The target was the AraC effector-binding domain-containing protein from Bacteroidota.

Target sequence: MNANIEIKEIPTLELAFITQIGHEGLGNAYAKLIQWAAPKGLLKEDSKMATIYHDSFKITDPDKVRMSACLILNEKTEVSGEIGLTTIEKGKFIVGHFEIGIHEFEKSWTGLFIWMNENGYKKAERNPFEIYHNNFNEHPEKIAIVDFYIPIE

Starting minibinder sequence: MEEEVDEEYIQSVLELLSELEELMREYGFSRSLMELIAFILIRVLSSSSTSERSARMAEEIVEAYMKALKNGNVNLEEILRKVREKFR

The two are predicted to dock like this:
């Protein structure tokens, strides 16, 4: 695998979130999150969105993996209804920078976990997550720019 | 012979794009933010629930949608019709 992979200390992130079970509902969760955030002015050019994975893909049916659609917050924000607040605690992560198409996400995550094991790192008891970057359409080939995060001990 | 398309999946993609269009109209999202949001919504649908043919069709719909956003003329029914012809 030829992704740019680094070990980084990541500061605490604050996030608004909606949790969904299975990938099928995640798009609707993002739509609801965006509908909540838009009137509050929380969606700006530098906004970052993230997906947090709460269950192991190794032992959990893909249709039952809990996932959170997230907006990274840069200011104190009140939430209500379906929208929750959570944090990603500061810590040490394997960070893979990927420029990939829509169908390459699963194999890229798998490749990053394989890289972790081959290089002797141990996953911490915390959630992996991904962060999406703006500038998708500056790339002519339907390529996502995404960072994948594996928490390590 | 061609693989069958999951019509419920395609309809759900169109509904999400329609909702995004309404939000864009109401709150005036920047074009780059809109394109990122559209990609995220379709990436989630395409990676998790359907046949490869349906996923490729959804990608073409999103791509046409993002091009239409740049040109200021979004017509989801026309986009769907053109993509369906390509995937017959």
């Amino acid at each position: 695998m030829n992704a740019n992979i680094e070990i980084k200390e990541i500061p605490t992130l604050e996030l608004a979130f909606i949790t969904q079970i299975g990938h099928e509902g995640l798009g609707n969760a993002y739509a609801k999150l965006i509908q909540w955030a838009a009137p509050k002015g929380l969606l700006k050019e530098d906004s970052k969105m993230a997906t947090i994975y709460h269950d192991s893909f190794k032992i959990t049916d893909p249709d039952k993996v809990r996932m959170s659609a997230c907006l990274i917050l840069n200011e104190k924000t009140e939430v209500s209804g379906e929208i929750g607040l959570t944090t990603i605690e500061k810590g040490k992560f394997i960070v893979g920078h990927f420029e990939i198409g829509i169908h390459e996400f699963e194999k890229s995550w798998t490749g990053l976990f394989i890289w972790m094991n081959e290089n002797g790192y141990k996953k911490a008891e915390r959630n992996p997550f991904e962060i999406y970057h703006n500038n998708f359409n500056e790339h002519p080939e339907k390529i996502a720019i995404v960072d994948f995060y594996i928490p390590i001990e | 012979m061609e693989e069958e398309v999951d019509e419920e999946y395609i309809q759900s993609v169109l509904e999400l794009l329609s909702e995004l269009e309404e939000l864009m109209r109401e709150y005036g999202f920047s074009r780059s933010l809109m394109e990122l949001i559209a990609f995220i919504l379709i990436r989630v649908l395409s990676s998790s629930s359907t046949s490869e043919r349906s996923a490729r069709m959804a990608e073409e719909i999103v791509e046409a949608y993002m091009k239409a956003l740049k040109n200021g003329n979004v017509n989801l029914e026309e986009i769907l019709r053109k993509v369906r012809e390509k995937f017959r």

All structures and binding effects described here, however plausible, were computed rather than measured.

## Variant 1: E35A

E35A weakened predicted binding. In binder helix 2, E35 had only grazed target F136 and N137, and the alanine made similarly marginal contact with target N134 and F136. The binder shifted, however: its A38 met target F136, while its F29 and L33 both left target L43. This rearrangement may have mattered more than the local contacts. The starting design remained the incumbent, the best design so far.

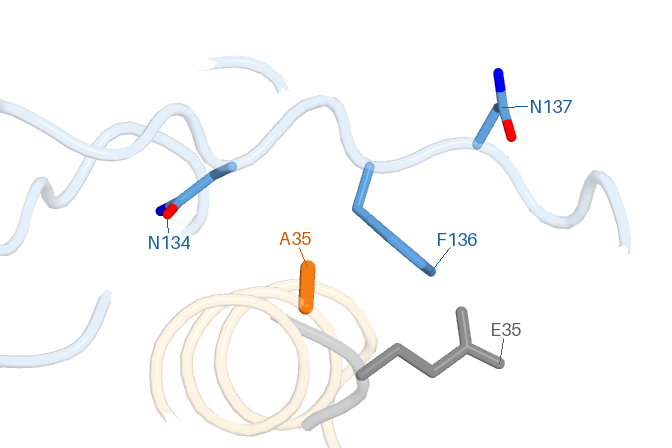
E35A is shown with the old side chain in gray, the new one in orange, and target N134, F136 and N137 in blue. In every panel, a dashed line is a polar contact in that particular model; the description keeps to bonds found in a majority of the models.

## Variant 2: S30H, L36Y, V44D

The outcome of S30H, L36Y and V44D was a predicted loss of binding. Binder loop residue H30 gained a hydrogen bond to target E45. In helix 2, Y36 kept target Y132 but exchanged H133 and N134 for M49. Binder D44 hydrogen-bonded to the backbone of target L26 while giving up the valine's contacts with target G27 and Y30. A carboxylate in this largely nonpolar setting may have been costly, although no change was isolated. The incumbent was kept.

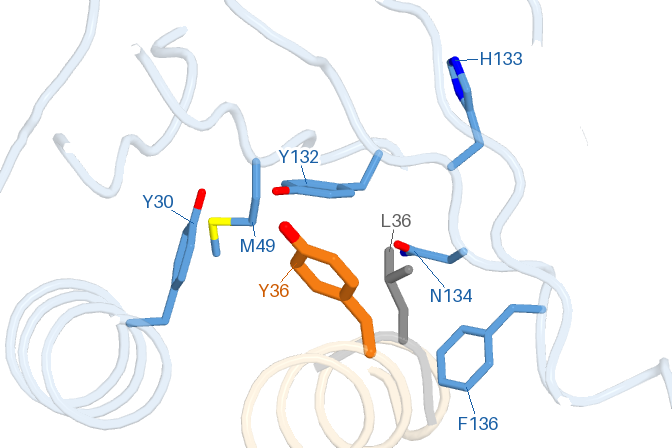
L36Y is shown with target M49, Y132, H133 and N134.

## Variant 3: L16V, F39M, E59D

When L16V, F39M and E59D were applied, binding was expected to weaken. In helix 1, V16 lost a faint contact with target G27 and A31. Binder F39 had rested against target I102, F105, F136 and A144, whereas methionine reached only Y132 and A144. In helix 3, D59 preserved the hydrogen bond to target H103. Removing an aromatic ring from a hydrophobic cluster was a plausible but unproven cause. None of the changes was retained.

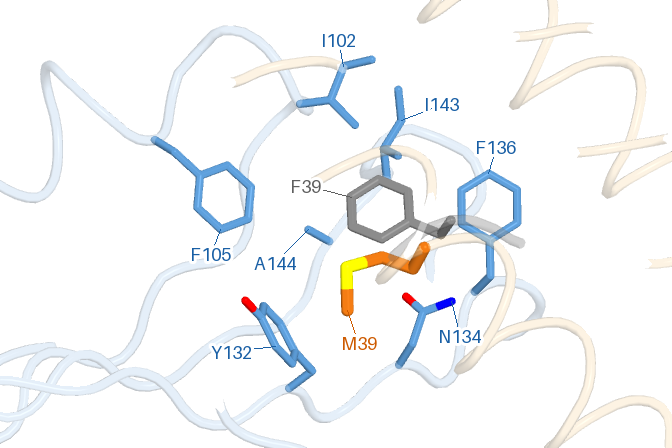
F39M is shown among target I102, F105, Y132, F136 and A144.

## Variant 4: E19D, R43D, M66D

The computed effect of E19D, R43D and M66D was strongly unfavorable for binding, and the binder could not be placed reliably. Binder E19 (helix 1) and M66 (helix 3) had made little or no target contact. Binder R43 (helix 2), by contrast, had formed a hydrogen bond with target Y53 and a salt bridge with target E130. Charge reversal beside that glutamate was the likeliest explanation, though aspartate also tends to destabilize helices. The incumbent stood.

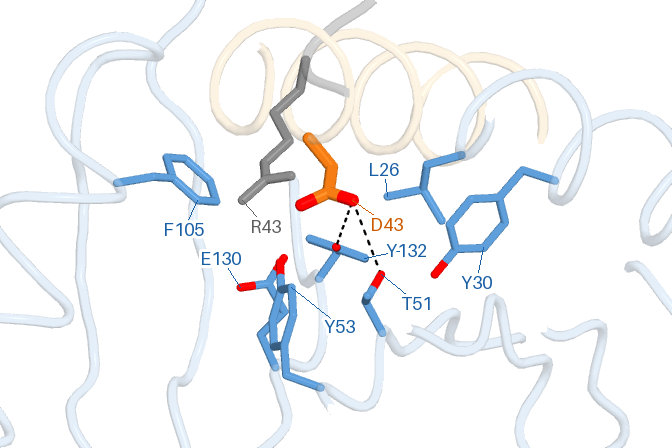
R43D is shown with target Y53, F105, E130 and Y132.

## Variant 5: F29K, R43Q, E59Q

In the variant carrying F29K, R43Q and E59Q, the binder's predicted hold was far weaker, again with no dependable bound arrangement. Binder loop residue F29 had covered nonpolar target I34, A38 and L43, a poor setting for lysine. Q43 removed the charge that had paired with target E130, and Q59 altered a hydrogen-bonding partner of target H103. Any of these could have contributed, and all were discarded.

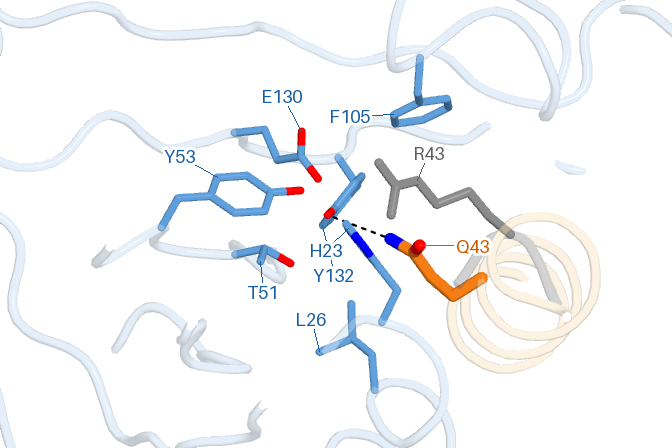
R43Q is shown near target Y53, F105 and E130.

## Variant 6: L36M, V44A, E59N

L36M, V44A and E59N together greatly improved predicted binding. Binder M36 lay against target S47 and F136, whereas leucine had met Y132, H133 and N134. The smaller binder A44 kept target L26 and formed a backbone-to-backbone hydrogen bond with target G27. Binder N59 retained the hydrogen bond to target H103 and added others to the backbone of target I102 and P140. Elsewhere, binder F39 reached target Y132, and binder A55 met target I102 and H103.

Shorter side chains at positions 44 and 59 may have allowed a closer fit, but the contributions could not be separated. This variant became the incumbent.

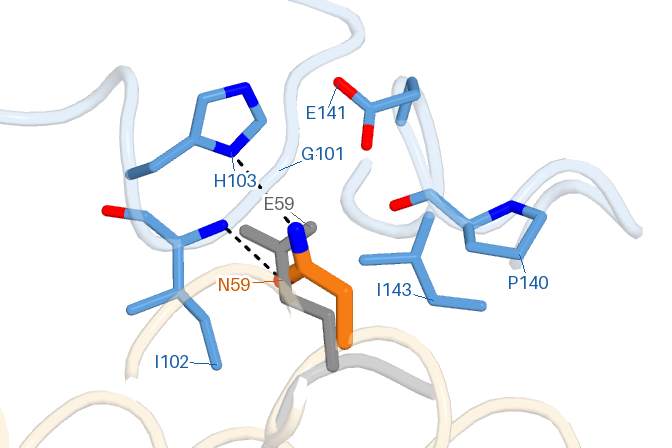
E59N is shown with target G101, I102, H103 and P140, with the old binder superimposed on the new pose.

## Variant 7: E63Q

The outcome of E63Q was a predicted gain in binding. In helix 3, E63 had contacted target P140 and I143; glutamine kept only P140, and binder K70 lost its salt bridge to target E138. These losses did not explain the gain, which may have reflected removal of a negative charge near the target loop bearing E138 and E141. E63Q was carried forward.

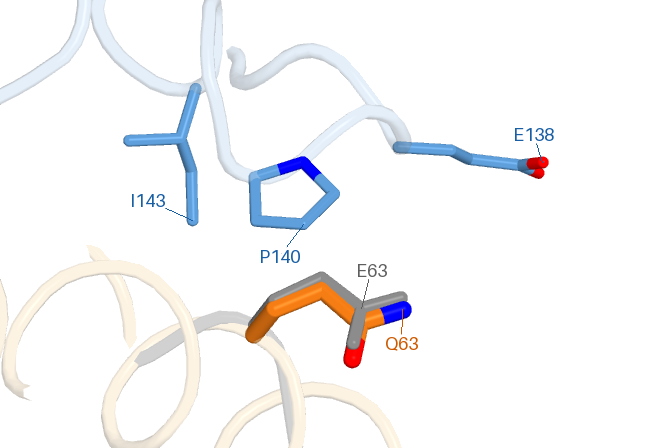
E63Q is shown beside target E138, P140 and I143.

## Variant 8: L33M

When L33M was applied, binding was predicted to weaken sharply. In helix 2, the methionine kept the leucine's contact with target L43 and added K44. Binder M36 moved from target S47 to N134, while binder L41 and S48 lost target I34 and P62, respectively. The longer side chain may have disturbed the seating of the helix, although the contacts did not readily account for so large an effect. L33 was retained.

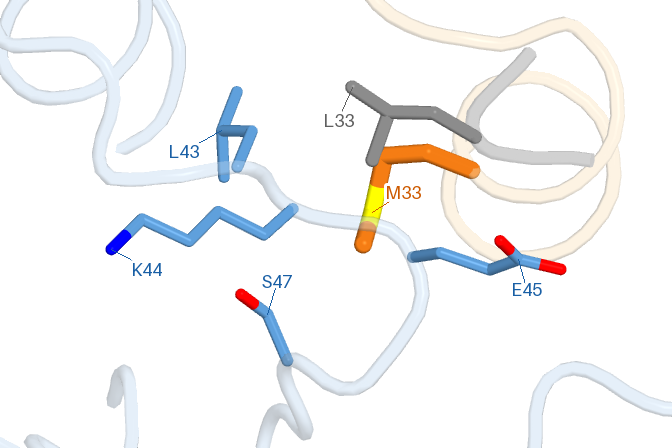
L33M is shown with target L43, K44, E45 and S47.

## Variant 9: S32K

The computed effect of S32K was essentially neutral for binding. Near the start of helix 2, the serine's hydrogen bond to target E45 gave way to a lysine contact with target N134, and binder S48 gained a backbone hydrogen bond with target E106. These exchanges may have balanced out. The incumbent was unchanged.

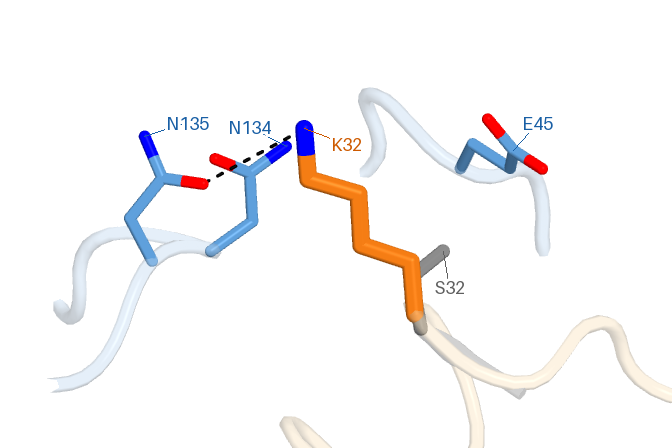
S32K is shown with target E45, N134 and N135.

## Variant 10: S32K, I37L, A55M

In the variant combining S32K, I37L and A55M, the modelled hold on the target was stronger. Binder K32 now lay against both target E45 and N134. Binder L37 (helix 2) still met target I34, and M55 (helix 3) still met target I102 and H103, perhaps covering them more fully than alanine had. Because S32K alone had been neutral, the gain probably required I37L, A55M or both. All three changes entered the incumbent.

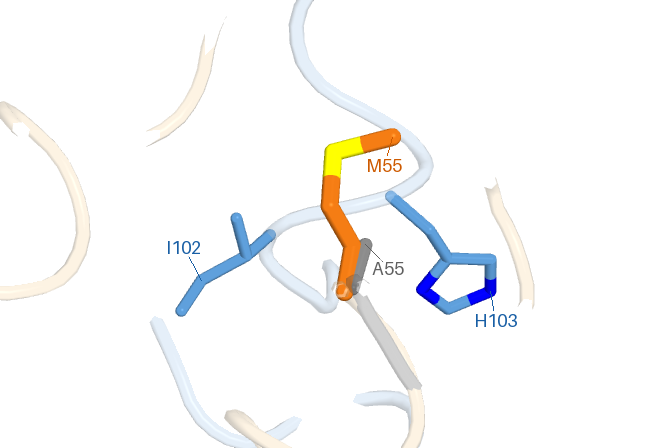
A55M is shown beside target I102 and H103.

## Variant 11: R43K

R43K had no appreciable effect on predicted binding. The lysine lay along target I102 and F105 but lacked the arginine's hydrogen bond to target Y53 and salt bridge to target E130. Those particular bonds therefore seemed dispensable, possibly because a long, positively charged side chain still suited the site. The incumbent kept R43.

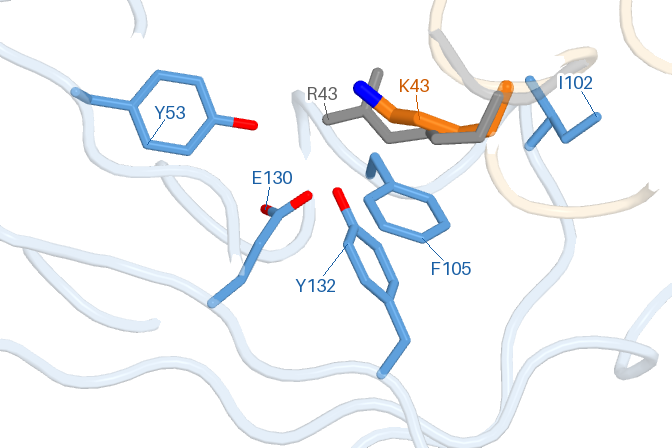
R43K is shown among target Y53, I102, F105, E130 and Y132.

## Variant 12: R43M, S48K, E52T

The outcome of R43M, S48K and E52T was a large predicted loss of binding. Binder M43 preserved contact with target F105 and Y132 but lost the polar links to Y53 and E130. Binder loop residue K48 stayed peripheral, and T52 in helix 3 still met target H103. Given that lysine had been tolerated, loss of positive charge at position 43 was a reasonable suspect, though the other changes could not be excluded. The variant was set aside.

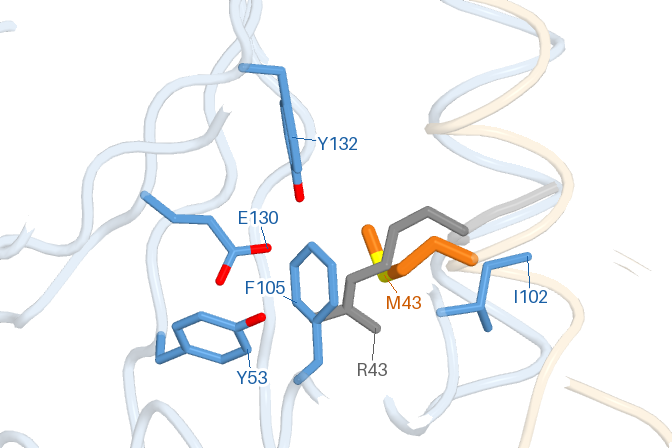
R43M is shown with target Y53, F105, E130 and Y132.

## Variant 13: I42A, A44R, N59M

When I42A, A44R and N59M were applied, binding was expected to weaken greatly. Position 42 in helix 2 only brushed target I102 before and after. Binder R44 gained a salt bridge to target E130 but introduced considerable bulk beside target L26, G27 and Y30. Binder M59 lost the asparagine's hydrogen bonds to target I102 and H103. Crowding, lost polar bonds or both may have outweighed the new ion pair. The incumbent was kept.

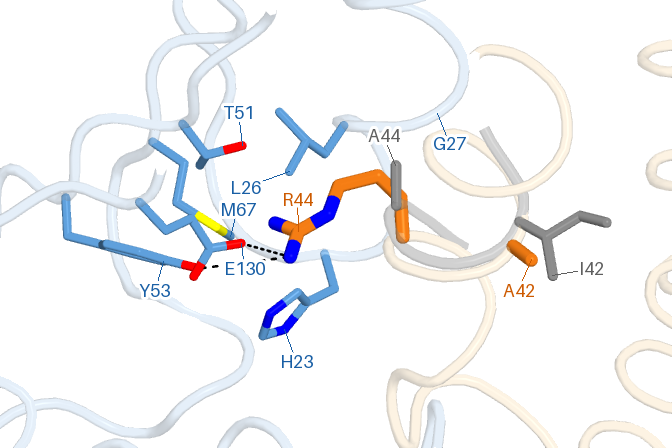
A44R and I42A are shown with target L26, G27, Y53 and E130.

## Variant 14: K70E

The computed effect of K70E was unfavorable for binding. In the incumbent, K70 of helix 3 had no persistent target contact. Binder E70 formed a salt bridge with target K142, as did binder E35. However, binder R56 lost its salt bridge to target E141, and binder F39 and E52 left target Y132 and H103, respectively. The new ion pairs may have come at the expense of more useful contacts. K70 was retained.

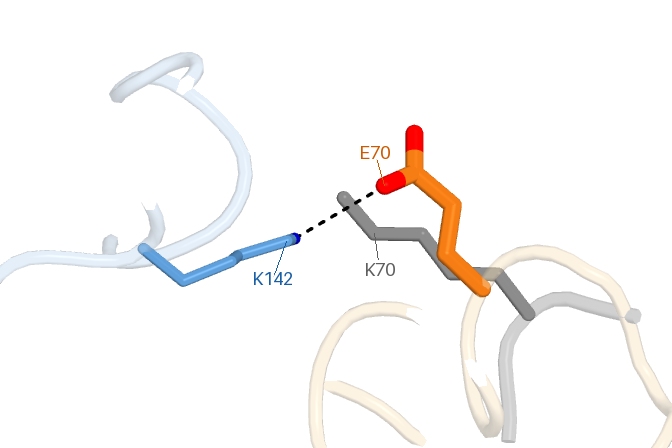
K70E is shown with target K142.

## Variant 15: S46A

In the S46A variant, the binder's predicted hold was about the same. This loop serine had only skimmed target I102, and alanine remained at the fringe of target H23 and I102, consistent with a position that contributed little. The change was not adopted.

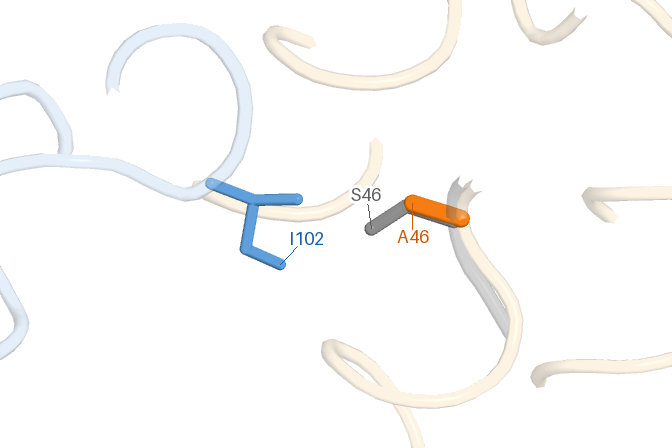
S46A is shown near target I102.

## Final design and target preferences

The best design overall was variant 10, which carried S32K, L36M, I37L, V44A, A55M, E59N and E63Q. It was predicted to bind far better than the starting design, and its interface was modelled with confidence.

Final sequence: MEEEVDEEYIQSVLELLSELEELMREYGFSRKLMEMLAFILIRALSSSSTSERSMRMANEIVQAYMKALKNGNVNLEEILRKVREKFR

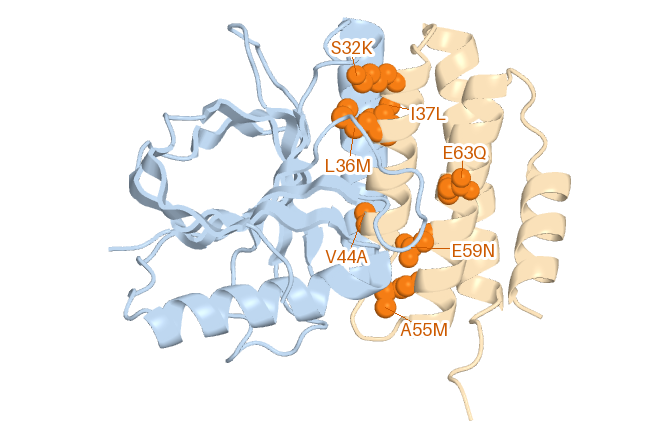
The final complex is shown with the target in pale blue, the binder in pale orange, and side chains differing from the start as orange spheres.

The predictions favored a largely hydrophobic face on binder helix 2. Aromatic F39 sat among target I102, F105, Y132, F136 and A144, with binder M36 also reaching F136. Aliphatic binder L37, I40 and L41 covered the region around target Y30, I34 and M49, while binder Y27, F29 and L33 extended this surface toward target A38 and L43. Position 43, near target E130, accepted arginine or lysine, and a small residue appeared to suit position 44.

On helix 3, the predictions favored neutral amides: N59 hydrogen-bonding to target I102 and H103, and Q63 beside the acidic target loop. Binder M55 supplied neighboring nonpolar contact. Of the retained changes, only E63Q showed a predicted benefit in isolation.

The predictions argued directly against L33M, E35A and K70E. With less certainty, because other changes accompanied them, they also disfavored replacing the ring at binder position 39, removing the positive charge at 43, placing charged or bulky residues at 44, and giving up hydrogen bonding at 59. An added salt bridge did not ensure better predicted binding when established contacts were lost with it.